The target was a cytochrome b5 heme-binding domain-containing protein from leotiomyceta.

Target sequence: MVEHEPEPKRFEPKVPVQLDPPKDDPITVEELSKCDGTDPSRPTLVAIKGIVFDVSKNPAYGPNGQYHVFAGKDPSRALACSSLKPEDCRPDWYDLDDKEKTVLSEWFTFFSKRYNIVGKVKDATNY

Starting nanobody sequence: EVQLLESGGGEVQPGGSLRLSCAASGFPIIPLYMSWYRQAPGKQREWVSVIEMEEDTYYAESVKGRFTISRDNAKNTLYLQMSSLRAEDTAVYYCTSSPLGRRGEGSPDRYWGQGTLVTVKP

Folding the sequences together gives this model.
Amino acid sequence: MVEHEPEPKRFEPKVPVQLDPPKDDPITVEELSKCDGTDPSRPTLVAIKGIVFDVSKNPAYGPNGQYHVFAGKDPSRALACSSLKPEDCRPDWYDLDDKEKTVLSEWFTFFSKRYNIVGKVKDATNY
Amino acid sequence: EVQLLESGGGEVQPGGSLRLSCAASGFPIIPLYMSWYRQAPGKQREWVSVIEMEEDTYYAESVKGRFTISRDNAKNTLYLQMSSLRAEDTAVYYCTSSPLGRRGEGSPDRYWGQGTLVTVKP
């Protein structure tokens, strides 16, 4: 006699994740771009809304991953628009509509529950 | 343009198995999660299962242990393997995709397929 069970909230990881306190070290766009998953001596980094996440544990962002196009970048616009186009992998998102901004916010929440924040993009204006 | 096309439905005896497929096209990014829903005649649509980008899977209690959600990203296709089918599993099954967590109201960004009918004979 169940009317229906709601879909679970998709932001919660199945297994709790231990996260470091967020860092706010400035990371230049050039430094970020080197952390694109192609150099094993570097972490794989993705910025969202100017906040830099360490995604090294997830091979989806590595050189053979389906999200590699985001690695070493701030792809906030692409995430908001659900796009894998390289031309959309850029930080500007303020002109997007409310639904796209909500999508971006949900990606930010998803990352925040799974990946350490290791810094901020230096001189970012897209917080 | 995003399209979701379900297939694999049909008639089956109690205790039988079916595999449903949902071919996705026109979407440039793998959705953060994809879900199956079902609707029996005269009933509300209900959630069945969801798979997330990092392969975590979740099931409604009524199907847990009998159904398995999976996907093949190379084929851009979602699957629902159904086993130990019962009469109460008779329904039209829909796949859905959204990068957003839909919240208490319909999101224009959640995409639905047309559905595929599963009939478990009594």

All structures and binding outcomes described here were predicted by computer rather than measured.

## Round 1: position 35

Mutating S to G at position 35, in the binder's CDR1, weakened predicted binding. The serine had donated a hydrogen bond to the target's E7, which glycine has no hydroxyl to supply. That loss was a plausible cause, although the variant could not be placed reliably on the target.

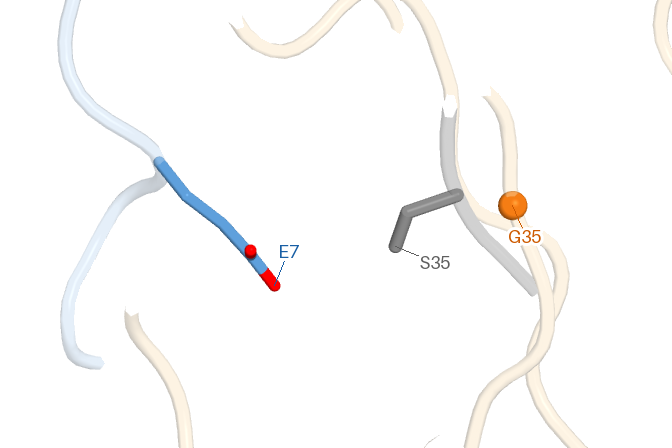
S to G at position 35 beside target E7, with the old side chain gray, the new one orange and the target blue. These views use one predicted model apiece and draw its polar contacts as dashes; the text follows the consensus of the predictions, so the two can differ.

## Round 2: position 35 again

S to R at position 35 also gave a poorer predicted binder than the starting design. Arginine might in principle have paired with the target's E7, but no dependable binding arrangement emerged. Perhaps the long side chain could not fit where serine had made its hydrogen bond.

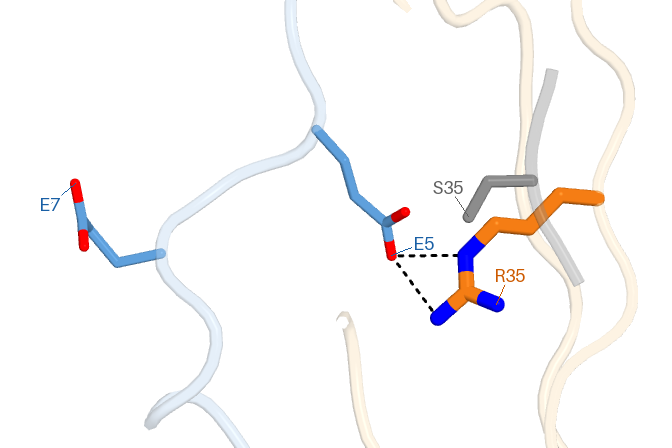
S to R at position 35, with target E5 and E7.

## Round 3: position 31

With P to L at position 31, in CDR1, the modelled interface improved greatly, and this variant became the running best. Proline had only grazed the target's Y67, whereas leucine nestled against target F70, S82, S83, L84 and W107. Its branched hydrocarbon probably filled a largely nonpolar patch that proline had left open. The binder's P28 and I30 also gained contact with target L84, and its D109 formed a salt bridge with target K99.

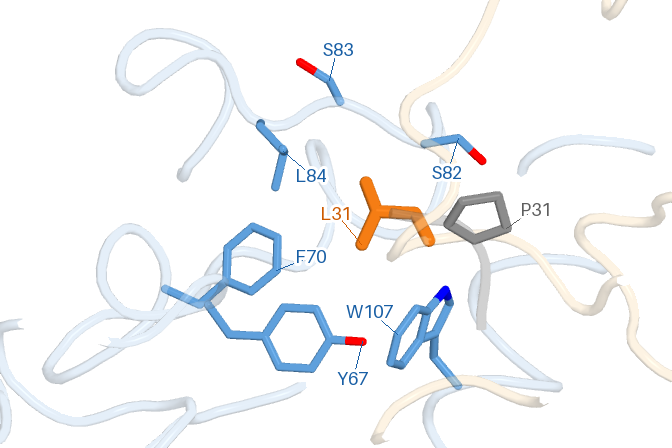
P to L at position 31 among target Y67, F70, S82, S83, L84 and W107.

## Round 4: positions 53 and 55

Two CDR2 mutations, M to F at position 53 and E to D at position 55, strengthened predicted binding and were carried forward. Methionine had rested on the target's W107 and F110; phenylalanine kept both and reached Y67 and F111 as well. Position 55 merely brushed target Q66 with either acid. Elsewhere, binder L31 gained contact with target Y67, while binder N73 lost a hydrogen bond to Q66. Wider aromatic packing was a reasonable explanation, but neither mutation was tested alone.

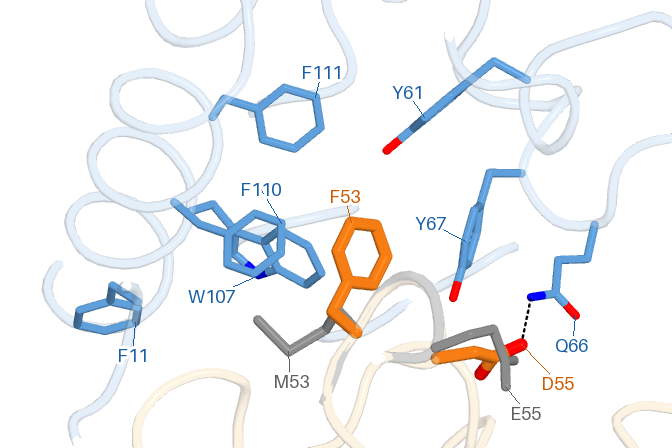
M to F at position 53 and E to D at position 55, with target residues including Q66, Y67, W107, F110 and F111.

## Round 5: positions 28 and 109

After P to F at position 28, in CDR1, and D to W at position 109, in CDR3, the modelled interface deteriorated. Position 28 stayed on the target's L84, exchanging S82 for S83 and K85. Tryptophan gave up the salt bridge to target K99 and only skimmed S82 and V103. Trading a charge pair for a poorly engaged ring may have been costly, though the mutations' effects could not be separated.

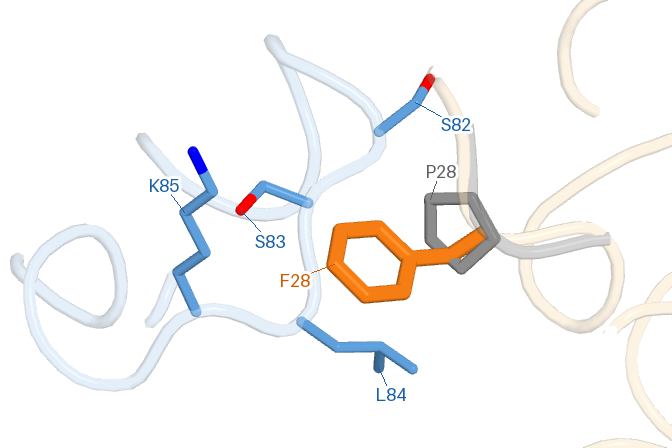
P to F at position 28 against target S82, S83, L84 and K85.

## Round 6: position 109

D to K at position 109 made the design less likely to bind, by the model. Aspartate had lain against the target's K99 and paired with its charge; lysine found no lasting partner. With the previous round, this suggested that the salt bridge was worth keeping.

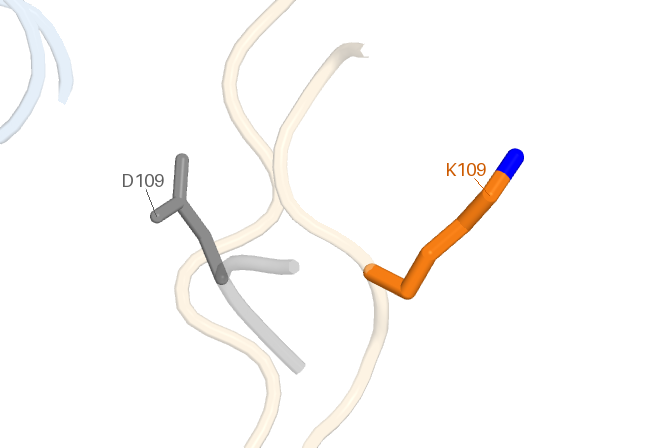
D to K at position 109, with the old binder overlaid on the new pose and no target residue near enough to draw.

## Round 7: position 55

Exchanging D for L at position 55 left predicted binding weaker. The aspartate's slight contact with target Q66 disappeared, which by itself explained little. The cost may have been indirect: although binder N73 regained its hydrogen bond to Q66, binder L31 lost contact with target Y67, and binder E52 lost its salt bridge to target R114.

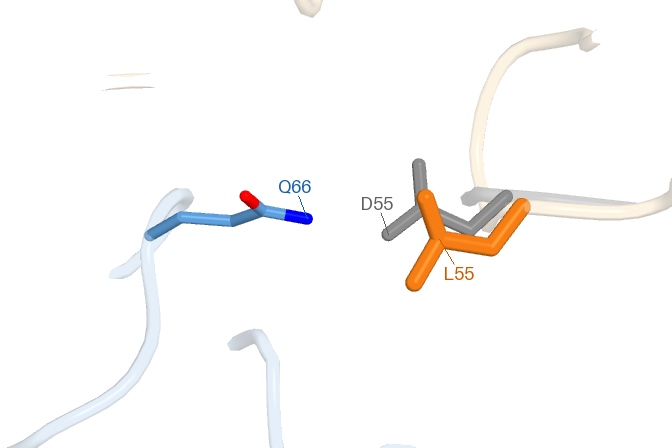
D to L at position 55 near target Q66.

## Round 8: position 53

F to E at position 53 produced a far poorer predicted binder, for which no trustworthy pose was found. Phenylalanine had sat among the target's Y67, W107, F110 and F111. A carboxylate in that aromatic cluster would presumably have had to shed its water without meeting a compensating positive charge.

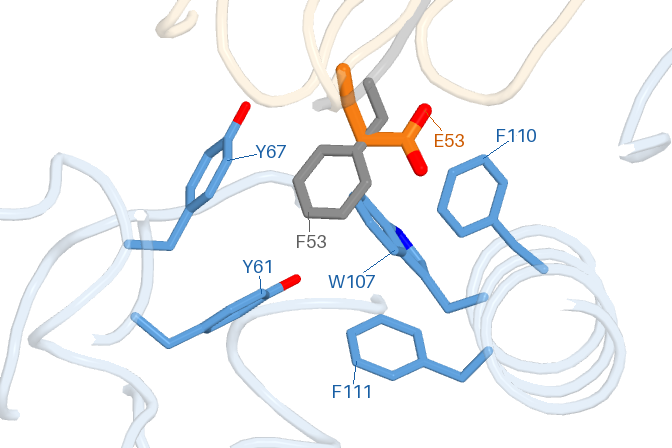
F to E at position 53, overlaid on the earlier pose among target Y61, Y67, W107, F110 and F111.

## Round 9: positions 32 and 53

L to F at position 32, in CDR1, together with F to P at position 53, improved the modelled interface, and both entered the running best. L32 had made no stable contact, whereas F32 leaned on the target's S82. Proline kept only target W107 of phenylalanine's partners. Binder F27 also lost touch with S82, and binder Y33 with target E7. These contacts did not readily explain the gain; proline may have steadied CDR2, but its contribution was not isolated.

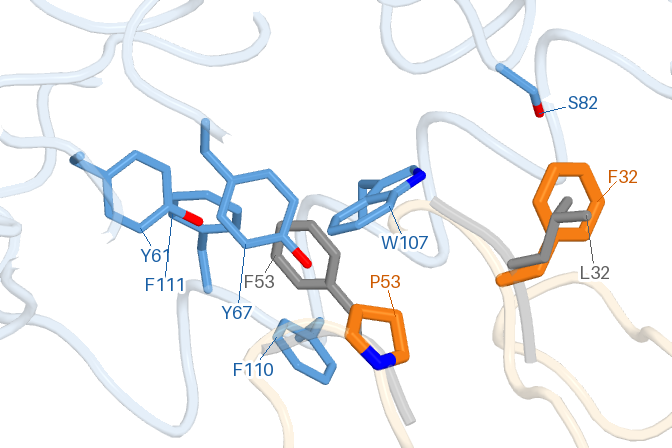
L to F at position 32 and F to P at position 53, with target residues including Y67, S82, W107 and F110.

## Round 10: positions 53 and 100

Combining P to F at position 53 with L to R at position 100, in CDR3, weakened predicted binding. The restored phenylalanine touched target F110 as well as W107. L100 had lain against the target's F11, E106, W107 and F110, with a backbone hydrogen bond to R10. Arginine instead ran along target K99, T102, V103 and E106, away from the aromatic rings. This round alone could not apportion the loss.

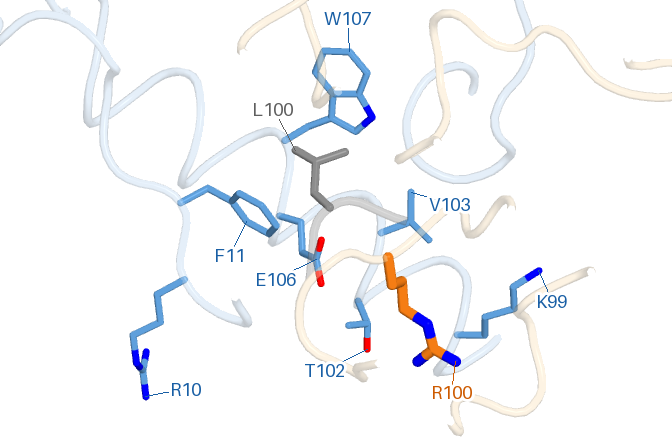
L to R at position 100, with target residues including F11, K99, V103, E106 and W107.

## Round 11: positions 52 and 102

With E to D at position 52, in CDR2, and R to S at position 102, in CDR3, the design was less likely to bind, by the model. The shorter acid kept the salt bridge to target R114 and touched F110, while serine lost arginine's glancing contacts with target E7, P8 and R10. Nearby, binder P53 gained contacts as binder E54 lost some with target Y61 and Y67. CDR2 may have shifted unfavorably, but no single cause was evident.

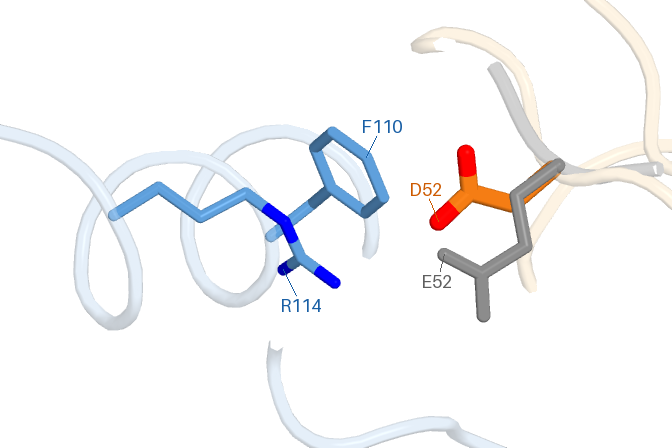
E to D at position 52 beside target F110 and R114.

## Round 12: position 33

Y to T at position 33, in CDR1, left predicted binding about the same, and the running best was retained. Tyrosine had rested on the target's R10, whereas threonine only just reached E7. The ring therefore seemed to contribute little in this design.

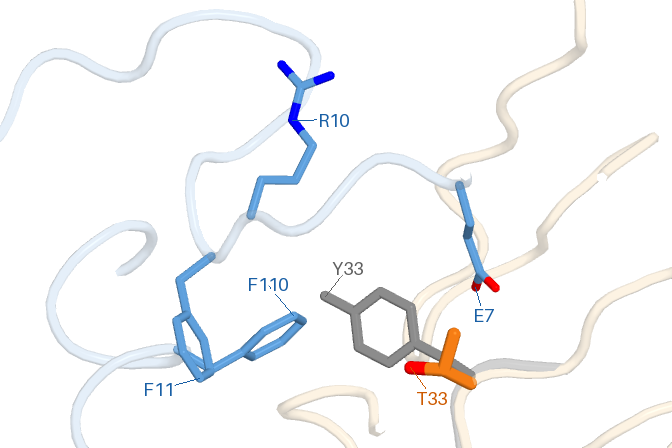
Y to T at position 33, with target E7, R10, F11 and F110.

## Round 13: positions 33 and 102

Y to R at position 33, with R to S at position 102, gave a comparable predicted binder and was not carried forward. R33 replaced the contact on target R10 with a salt bridge to E7 and a hydrogen bond to the backbone of P8, while binder S102 touched target K9. The new polar bonds may only have repaid the cost of leaving water. Tolerance of S102 here hinted, without proof, that D52 had been the liability in round 11.

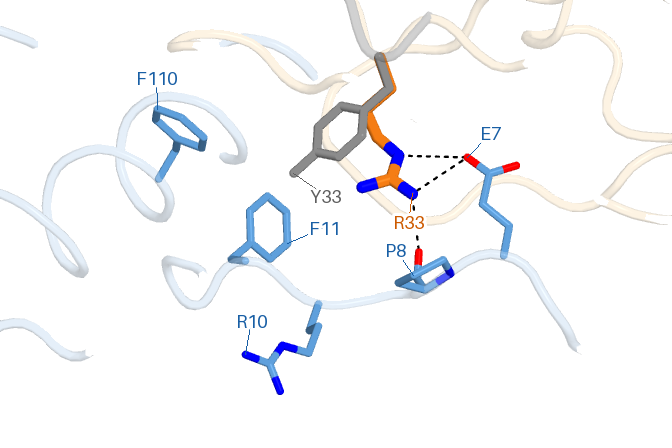
Y to R at position 33, with target E7, P8, R10, F11 and F110.

## Round 14: position 100

On its own, L to R at position 100 left predicted binding essentially unchanged, so leucine stayed. Arginine gave up the target's aromatic rings and the backbone bond to R10, but lay along T102 and V103 and formed a salt bridge with E106, which binder R103 lost. These changes apparently balanced. By comparison, the decline in round 10 probably arose from restoring F53, alone or in combination with R100.

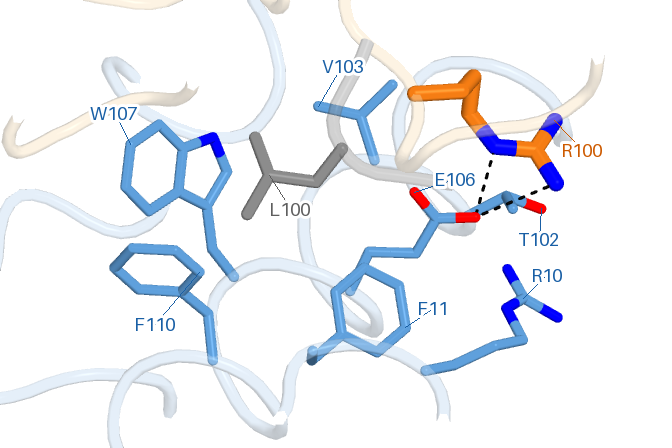
L to R at position 100, with target residues including T102, V103, E106, W107 and F110.

## Round 15: positions 32 and 100

When F to Y at position 32 accompanied L to D at position 100, the modelled interface deteriorated. Tyrosine kept the contact with target S82. Aspartate lost leucine's aromatic partners and brought a negative charge close to the target's E106, whose salt bridge passed from binder R103 to R102. Repulsion would explain why an acid fared badly where arginine had been tolerated, though a cost from Y32 could not be excluded.

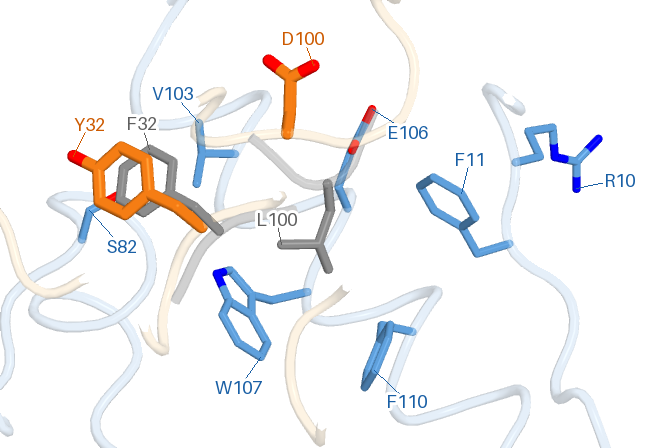
F to Y at position 32 and L to D at position 100, with target residues including S82, E106 and W107.

## Round 16: positions 56 and 98

D to Y at position 56, in CDR2, and S to D at position 98, in CDR3, yielded a poorer predicted binder. Position 56 moved from the target's K14 to F110 and R114. Serine had been hydrogen-bonded to target R10, but aspartate made no persistent contact despite its complementary charge. Either lost interaction could have mattered, as could the broken salt bridge between binder R103 and target E106.

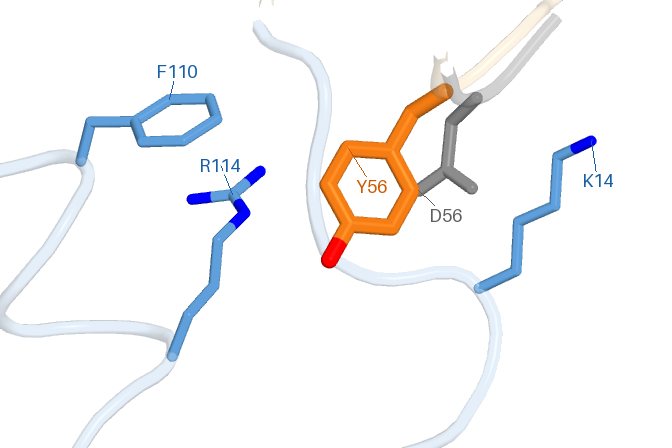
D to Y at position 56, with target K14, F110 and R114.

## Round 17: positions 31 and 58

After L to K at position 31 and Y to F at position 58, in CDR2, predicted binding was far weaker. Lysine remained against the target's F70, S82, L84 and W107 and hydrogen-bonded to the backbone of A78 and S83, but those bonds probably could not repay burying a charge. Position 58 traded target P8 and K14 for P6, and may have shared the responsibility.

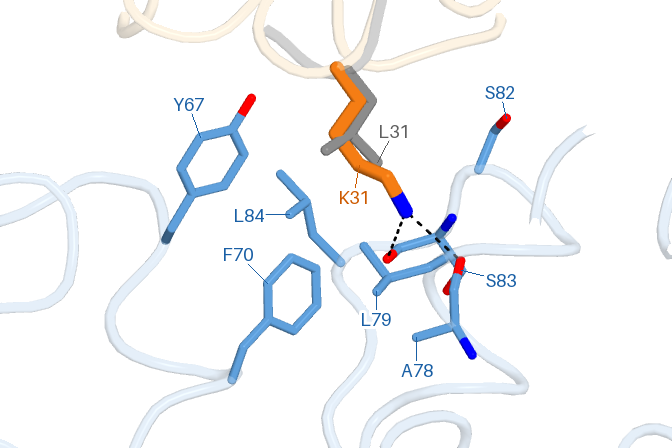
L to K at position 31, with target residues including F70, A78, S82, S83 and L84.

## The best design and what the target favored

The best design overall came from round 9. It carried L31, F32, P53 and D55 and was a far better predicted binder than the start, with a confidently modelled interface.

Final sequence: EVQLLESGGGEVQPGGSLRLSCAASGFPIILFYMSWYRQAPGKQREWVSVIEPEDDTYYAESVKGRFTISRDNAKNTLYLQMSSLRAEDTAVYYCTSSPLGRRGEGSPDRYWGQGTLVTVKP

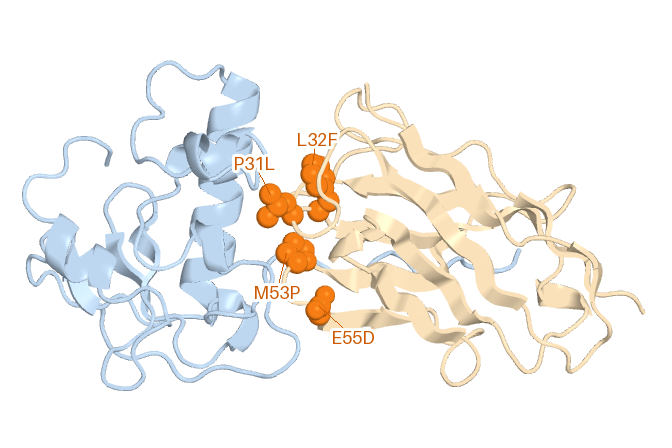
The final complex, with the target pale blue, the binder pale orange and side chains that differ from the start as orange spheres.

The predictions most clearly favored a nonpolar side chain, leucine, at binder position 31, reaching the patch around target F70, L84 and W107. P53 and L100 covered more of the aromatic surface around W107. Size alone did not decide the fit: alongside F32, proline appeared preferable to phenylalanine at 53, and position 100 accepted arginine as well as leucine.

Around this core, the predictions favored keeping the polar partners: a small hydroxyl at binder position 35 for target E7, an acid at 109 for target K99 and, less certainly, binder E52 for target R114 and binder S98 for target R10. Aspartate was preferred to leucine at 55, while position 33 was permissive. The binder's Y37, W47 and R110 met the target's N-terminal loop, and its E54 bonded to target N58, Y61 and Y115, though none of these was varied.

The predictions argued against glycine or arginine at 35, an acid at 53 and a reversed charge at 109. On the weaker evidence of paired mutations, they also disfavored lysine at 31 and an acid at 100 facing the target's E106.